A helical minibinder on the surface of an isomerase

The surface covered by the binder ran from a pair of strand segments and the loop between them, across neighbouring loops, to the charged end of a helix. It belonged to 1-(5-phosphoribosyl)-5-[(5-phosphoribosylamino)methylideneamino]imidazole-4-carboxamide isomerase. The binder, a chain of 63 residues, met it with two helices.

Target sequence: MKQNLIVMLTFNDETVKNAKECFLACKDLPVKDWGFKDIGLPRDEMVDLVKTMKAEGKVTNLEIVSLSEEEGLAGAKIAVEAGFDVLMGTVYYDSIRDYLKGTGVKYYPFCGKVYGHPSILDGTIEEVTAHARELEAKGVDGIDLLSYRYTGDAVTLLGEVVKAVNIPVVSAGSIDTYERIMEVVGTGADGMTMGSALFAQKFKKDGSFRENLELVCDYMAKH

Starting binder: MTEEEREELEERERILERDLAEAQALYGRRLRGELTEQEVEALERMMANYRKLLAKTRAELAR

A model of the two together, with the target as the first chain:
């Protein structure tokens, strides 16, 4: 399986105000998947950024952290209206899946018991893997797993979810060290998201967003 | 232990200390009635897991 890096133009749970500049400064790097949130930019700037990313041949991801059907459905409507390729997150509801059918937007809901603010991923490994199989049977396109928000062993959980299904599994968030990159890779997960770590300069102190992302790209290419 | 291995363990310790501190801060919200019983129990499990991992990391660093 190929591990995709999904670069999120987000910091402090919001899309950064200079997201378009960050994207344009990095569009030549070997990153196919880009994303951001519905908070931080006005709707017209979101649409412009999606169009800009798609013009560069990128896959566009909207991440929505929602616990309610109402909020999740609102996020799905934004994904369709703004022209995103993928909706990531939400607690799964049939109404969200049904809304996205035929629109071309792929759906990667949360797996496991997700609650709280900030989000906590809970459940036994058996419960979470059973939920992953249920989501697959519901016809979702992939799984958004908040691995490093799990109450137990994050790497073991991720590995067991990957084994449990045939649809893509993405480890979302809190990947802010080279060790965590390799942990995700070692499970065979299909992708990972990274945003705050790049803006917080976790890979190069005092480095730009581009310099941090370049180091991550180089690291992943070698490993 | 190589210097590189020590640096990796030290970074792991820093990350776990941060994660534990964040969980502890959230757990404190129980004193204001801001958490459900489910959230309280989940945070207790999360903190226990971080403490266990920290103890293992610190033991490796002490060798």
């Amino acid at each position: 399986m190929k591990q995709n890096l999904i670069v999120m133009l987000t910091f402090n749970d919001e899309t950064v105000k200079n997201a378009k500049e960050c994207f344009l400064a990095c569009k030549d790097l070997p990153v196919k998947d880009w994303g951001f949130k519905d908070i931080g930019l006005p709707r017209d700037e979101m649409v412009d950024l999606v169009k800009t990313m798609k013009a560069e041949g990128k896959v566009t991801n909207l991440e929505i952290v929602s616990l309610s059907e109402e909020e999740g459905l609102a996020g799905a409507k934004i994904a369709v209206e703004a022209g995103f390729d993928v909706l990531m997150g939400t607690v799964y509801y049939d109404s969200i899946r049904d809304y996205l059918k035929g629109t071309g937007v792929k759906y990667y809901p949360f797996c496991g018991k997700v609650y709280g603010h900030p989000s906590i991923l809970d459940g036994t490994i058996e419960e979470v893997t059973a939920h992953a199989r249920e989501l697959e049977a519901k016809g979702v396109d992939g799984i958004d797993l908040l691995s490093y928000r799990y109450t137990g062993d994050a790497v073991t959980l991720l590995g067991e979810v990957v084994k449990a299904v045939n649809i893509p599994v993405v480890s979302a968030g809190s990947i802010d060290t080279y060790e965590r990159i390799m942990e995700v890779v070692g499970t065979g997960a299909d992708g990972m998201t990274m945003g705050s770590a790049l803006f917080a300069q976790k890979f190069k102190k005092d480095g730009s967003f581009r310099e941090n992302l370049e180091l991550v790209c180089d690291y992943m290419a070698k490993h | 232990m190589t210097e590189e291995e020590r640096e990796e363990l030290e970074e792991r310790e820093r990350i776990l200390e941060r994660d534990l501190a964040e969980a502890q801060a959230l757990y404190g919200r129980r004193l204001r009635g801001e958490l459900t019983e489910q959230e309280v129990e989940a945070l207790e499990r999360m903190m226990a897991n971080y403490r266990k991992l920290l103890a293992k990391t610190r033991a490796e660093l002490a060798r």

All structures and binding outcomes here were computed, and none was measured. Each mutant was made from the best design so far, called the parent, and compared with it. Below, residues numbered above 100 belong to the target and all others to the binder.

The first mutant had isoleucine in place of Leu26, methionine in place of Ala42 and serine in place of Arg45, and was predicted to be a far worse binder. In the parent, Leu26 lay against the target's Pro118, Ala42 rested on Tyr115, and Arg45 formed a salt bridge with Asp122. The mutant could not be placed reliably on the target. Altered branching, added bulk and lost charge were all possible causes, and this mutant could not separate them.

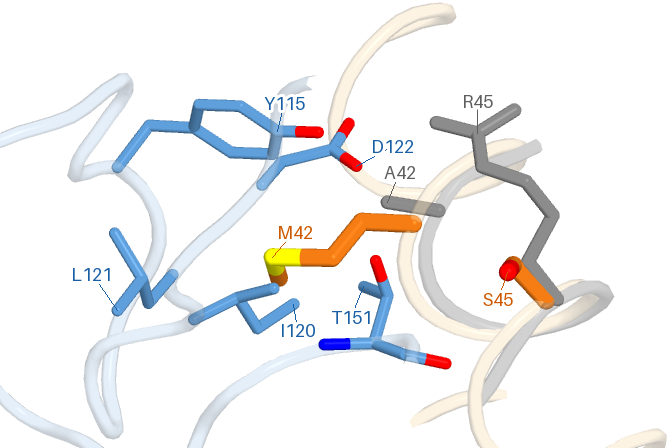
Serine in place of Arg45 and methionine in place of Ala42, overlaid on the parent's pose near Tyr115 and Asp122, with old side chains gray, new ones orange and target residues blue. Only one of the repeated predictions is pictured each time, with dashes for its possible hydrogen bonds; the text counts only contacts that most of the models share.

Valine in place of Glu39 amounted to a predicted downgrade to binding. The glutamate, on the second helix, had leaned against the target's Tyr115, and without it the binder's position became uncertain. Valine is shorter, uncharged and less suited to a helix, so it may have offered the aromatic ring poorer support.

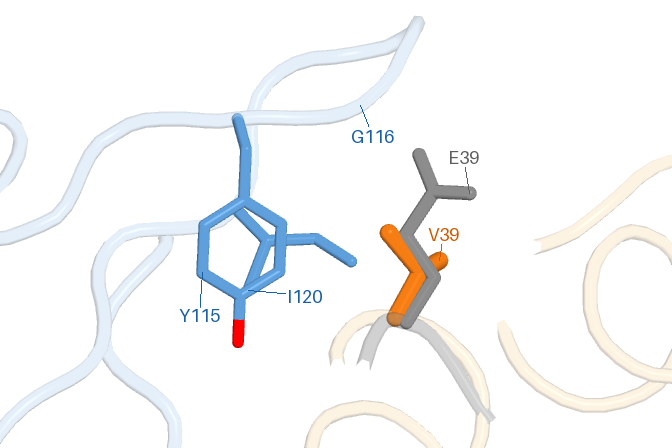
Valine in place of Glu39, overlaid on the parent's pose beside Tyr115, Gly116 and Ile120.

Aspartate in place of Asn49 was a large loss for modelled binding. Asn49 had sat against the target's Gly152 and hydrogen-bonded to its backbone, whereas the mutant gave no dependable complex. Aspartate has almost the same shape but lacks the amide's hydrogen-bond donor. That loss, or a new negative charge near Asp153, could have accounted for the result.

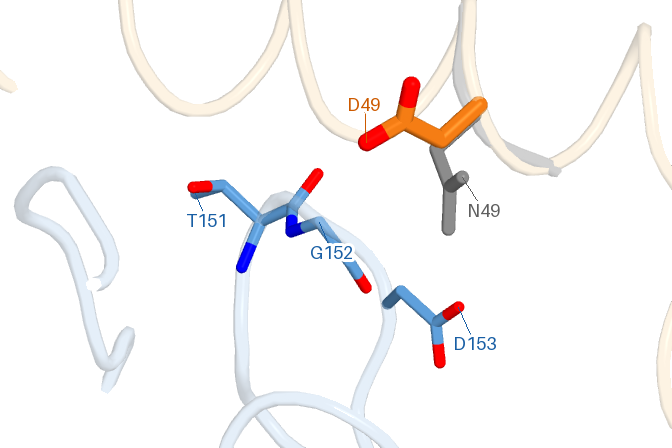
Aspartate in place of Asn49, overlaid on the parent's pose beside Thr151, Gly152 and Asp153.

With threonine in place of Ile15, the complex was expected to be tighter, and this mutant became the parent. The isoleucine, on the first helix, had packed against the target's Thr177; threonine only grazed Asp176, Thr177 and Arg180. A small polar side chain may have suited these charged surroundings better than a hydrocarbon, although such light contacts did not themselves explain the gain.

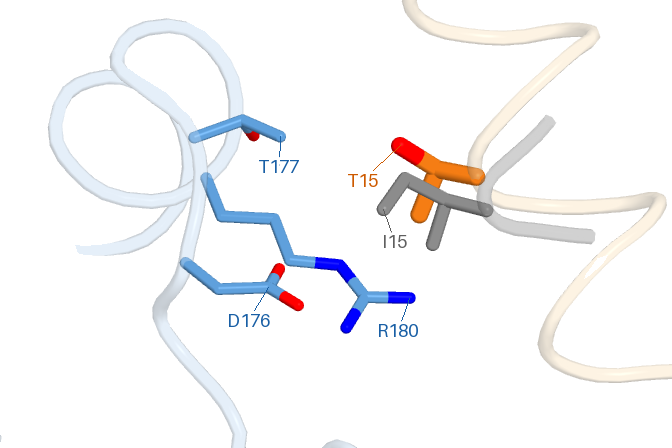
Threonine in place of Ile15, with Asp176, Thr177 and Arg180.

Lysine in place of Arg12, leucine in place of Arg29 and arginine in place of Met46 were together predicted to leave the binder far less able to bind. Lys12 still touched the target's Glu179 but lost the salt bridge, and Leu29 gave up the hydrogen bond to the His117 backbone. Arg46 kept methionine's contacts with Arg149 and Thr151 and bonded to the Arg149 backbone, but brought like charges together. Nearby, Glu39 reached Gly116, and Ile120 exchanged Leu43 for Glu39 and Ala42. Lost polar bonds and repulsion probably outweighed the additions, though no single mutation could be blamed.

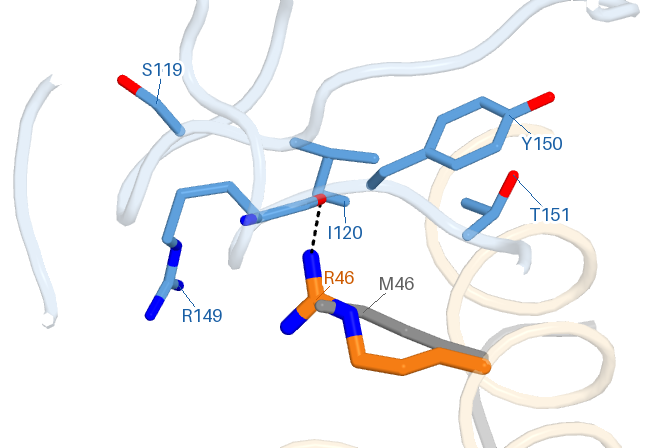
Arginine in place of Met46, with Ile120, Arg149 and Thr151.

The mutant with alanine in place of Leu26, glycine in place of Arg45 and phenylalanine in place of Tyr50 was computed to be a much poorer binder. The original side chains had met Pro118, paired with Asp122 and brushed Tyr148, respectively, and no trustworthy arrangement emerged without them. Every mutation removed atoms from the interface, and glycine may also have loosened the helix, but their shares of the loss were unknown.

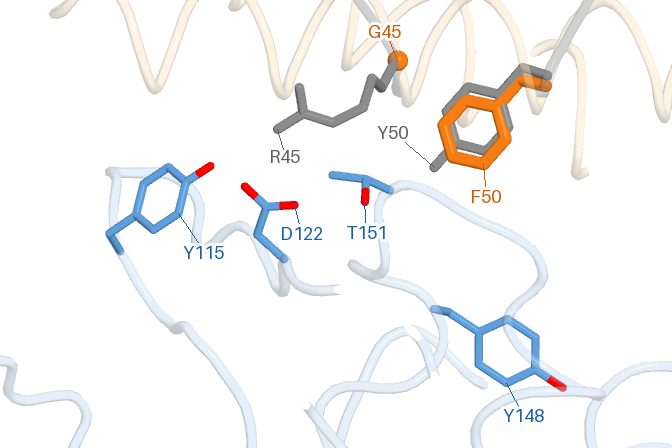
Glycine in place of Arg45 and phenylalanine in place of Tyr50, with Asp122 and Tyr148.

Leucine in place of Asp19 could be regarded as a severe downgrade to predicted binding. The aspartate had formed a salt bridge with the target's Arg180, and the mutant found no well-defined position. Leucine offers nothing to a guanidinium charge, which suggested that this ion pair helped anchor the first helix.

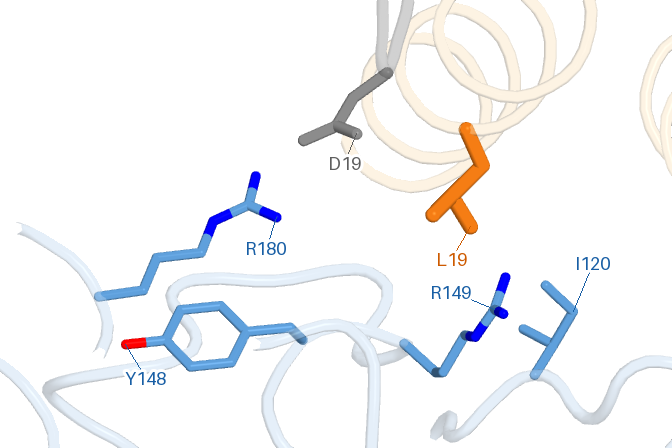
Leucine in place of Asp19, with Tyr148, Arg149 and Arg180.

Lysine in place of Arg18 was essentially binding-neutral in the predictions and was not kept. Arginine had paired with the target's Asp176 while lying close to the positive Arg180 and Lys202. Lysine preserved the bridge without those close approaches, and Glu8 came to rest on Glu179. The contacts looked more favorable, and did not explain why no benefit followed.

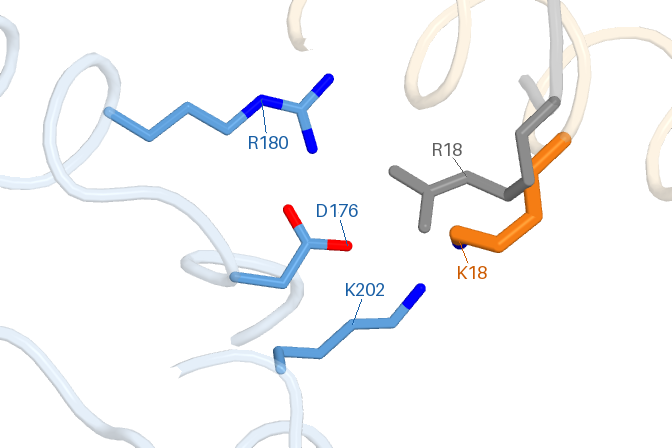
Lysine in place of Arg18, with Asp176, Arg180 and Lys202.

With asparagine in place of Arg12, tryptophan in place of Asp19 and glutamine in place of Arg29, the modelled complex was far looser. The parent's residues had bonded to Glu179, Arg180 and the His117 backbone, while the mutant's placement was too doubtful to assign contacts. Removing Asp19 might have sufficed, given the earlier leucine mutant, but the other mutations could also have contributed.

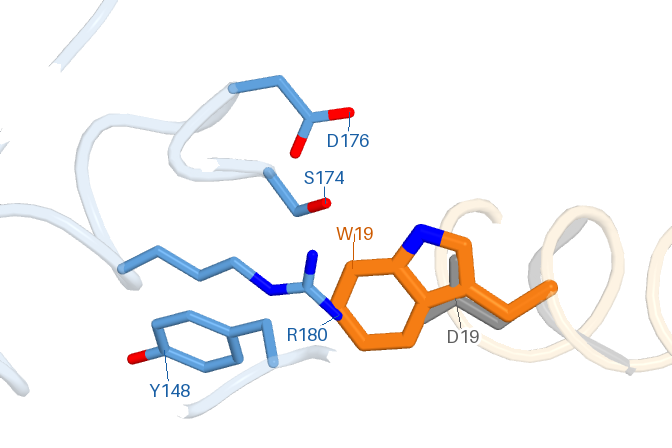
Tryptophan in place of Asp19, overlaid on the parent's pose near Tyr148, Asp176 and Arg180.

Histidine in place of Glu11 was expected to leave the binder much less able to hold the target. Glutamate had rested on Thr177, and histidine kept that contact while also reaching Glu179, so packing did not explain the loss. One possibility was that a negative charge suited the start of the target's helix, where backbone amides create a partial positive charge.

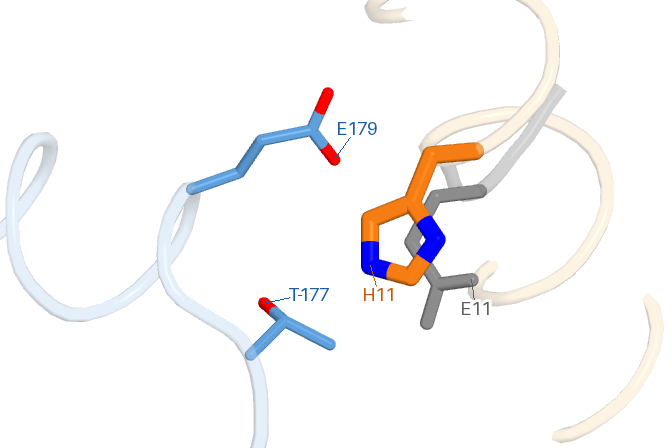
Histidine in place of Glu11, with Thr177 and Glu179.

The mutant with glutamine in place of Glu8, leucine in place of Arg18 and glutamine in place of Glu37 was predicted to be a better binder, and all three mutations were carried forward. Gln8 settled against the target's Glu179, which glutamate had only skimmed. Leu18 lost the Asp176 bridge along with the like-charge approaches to Arg180 and Lys202, keeping just a faint touch on Lys202. Position 37 made no lasting contact in either form. Relief of repulsion was a plausible reason for the gain, but no mutation could be credited alone.

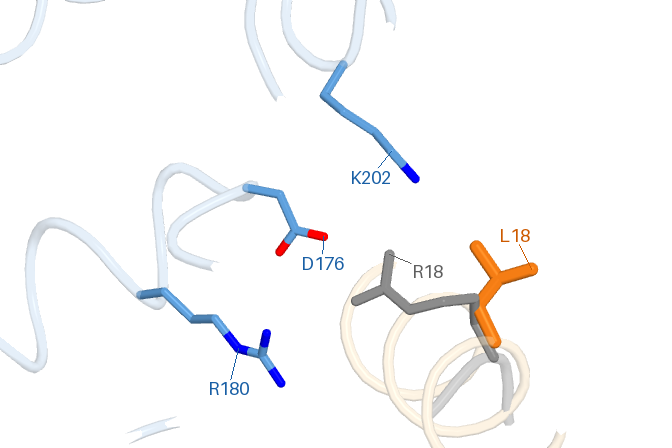
Leucine in place of Arg18, with Asp176, Arg180 and Lys202.

Methionine in place of Ala42, now tried by itself, was a heavy loss for computed binding. Alanine's methyl group had lain directly on the target's Tyr115, and the mutant could not be seated with confidence. There was probably too little room for a long side chain, which may also have contributed to the first mutant's result.

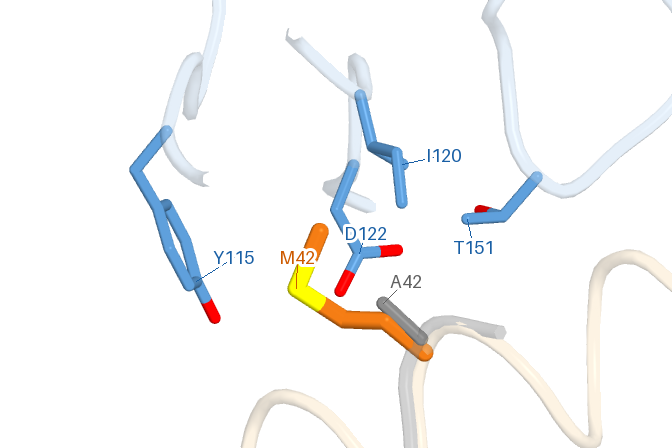
Methionine in place of Ala42, with Tyr115, Ile120, Asp122 and Thr151.

Arginine in place of Glu39 counted as a steep downgrade to predicted binding. In this parent, glutamate both touched Tyr115 and hydrogen-bonded to the backbone of Gly116; with arginine, the geometry of the complex was unresolved. Since neither short valine nor long arginine had served, the site seemed to favor the carboxylate, perhaps as a hydrogen-bond acceptor.

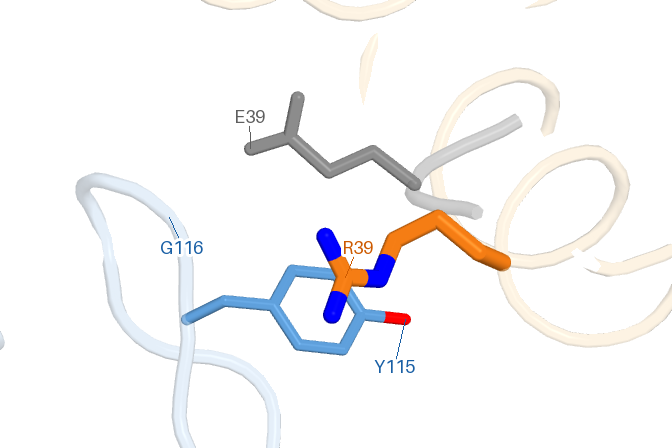
Arginine in place of Glu39, with Tyr115 and Gly116.

The complex bearing tyrosine in place of Leu26 was predicted to be tighter, and the mutant became the parent. Leucine had contacted only the target's Pro118. Tyrosine spread across His117, Pro118 and Ile120 and hydrogen-bonded to the backbone of His117 and Pro118, while Ala42 gained contact with Ile120. The loop presented both nonpolar surface and accessible backbone groups, and a ring tipped with a hydroxyl apparently satisfied both.

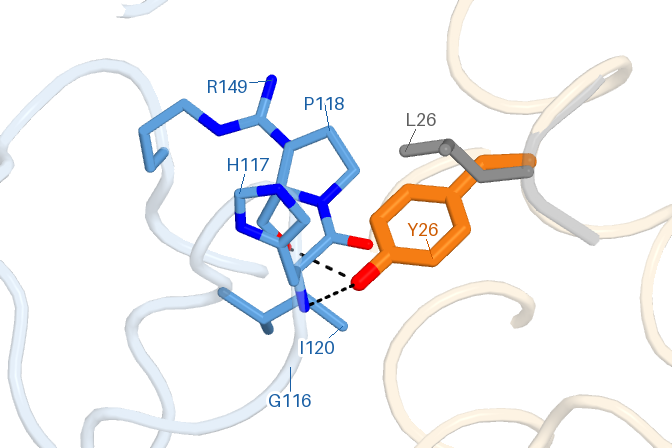
Tyrosine in place of Leu26, with His117, Pro118 and Ile120.

Aspartate in place of Leu18 was expected to leave the binder about as able to bind as before, so leucine stayed. A glancing contact with the target's Lys202 became a salt bridge. Ion pairs at the rim of an interface often do little more than repay the cost of shedding water, and that may have applied here.

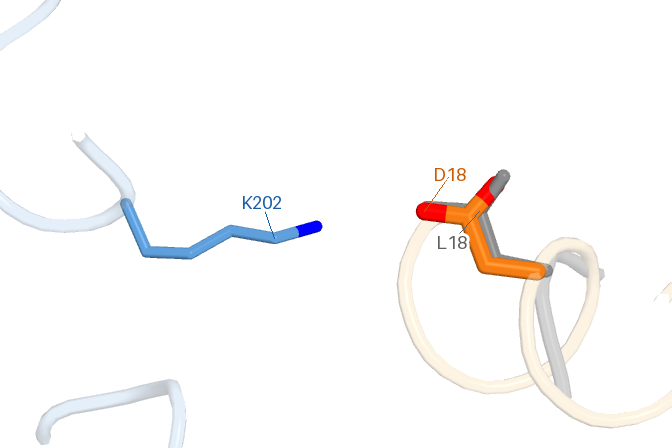
Aspartate in place of Leu18, with Lys202.

Lysine in place of Arg45 was a roughly neutral change by prediction, and arginine was retained. Lysine maintained the salt bridge to the target's Asp122 and added contact with Thr151. Either long, positive side chain appeared able to fill this role.

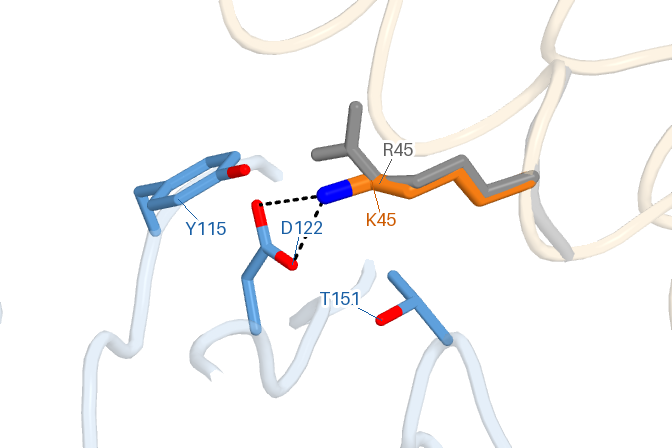
Lysine in place of Arg45, with Tyr115, Asp122 and Thr151.

The best design was therefore the Tyr26 mutant, which also carried Gln8, Thr15, Leu18 and Gln37. It was predicted to bind far better than the starting design, and its interface was modelled with confidence.

Final binder: MTEEEREQLEERERTLELDLAEAQAYYGRRLRGELTQQEVEALERMMANYRKLLAKTRAELAR

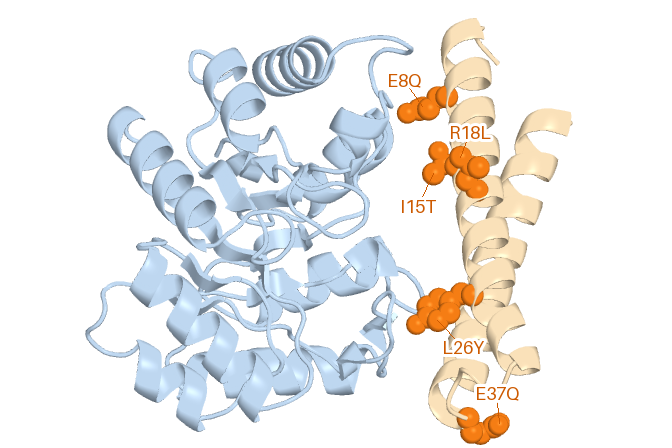
The whole final complex, with the target pale blue, the binder pale orange and the side chains that differ from the start as orange spheres.

On the first helix, the predictions favored tyrosine at position 26, combining packing and backbone hydrogen bonds at the target's His117 and Pro118. They also favored acidic side chains at position 19, opposite Arg180, and position 11, beside Thr177, along with a small polar threonine at 15, which lay against Thr177 in the final model. Arg12 paired with Glu179 and Arg29 bonded to the His117 backbone, but neither was mutated alone, and the bridge from Glu22 to Arg149 went untested. Position 18 tolerated varied chemistry.

On the second helix, the predictions favored glutamate at 39 and a small alanine at 42 against Tyr115, arginine or lysine at 45 for Asp122, and an amide at 49 for the Gly152 backbone. Leu43 and Met46 supplied nonpolar contact with Ile120 and Thr151, though their individual worth was not established. The changes to avoid, on these predictions, were bulk at position 42, an acid at 49 and removal of the carboxylates at 11, 19 or 39.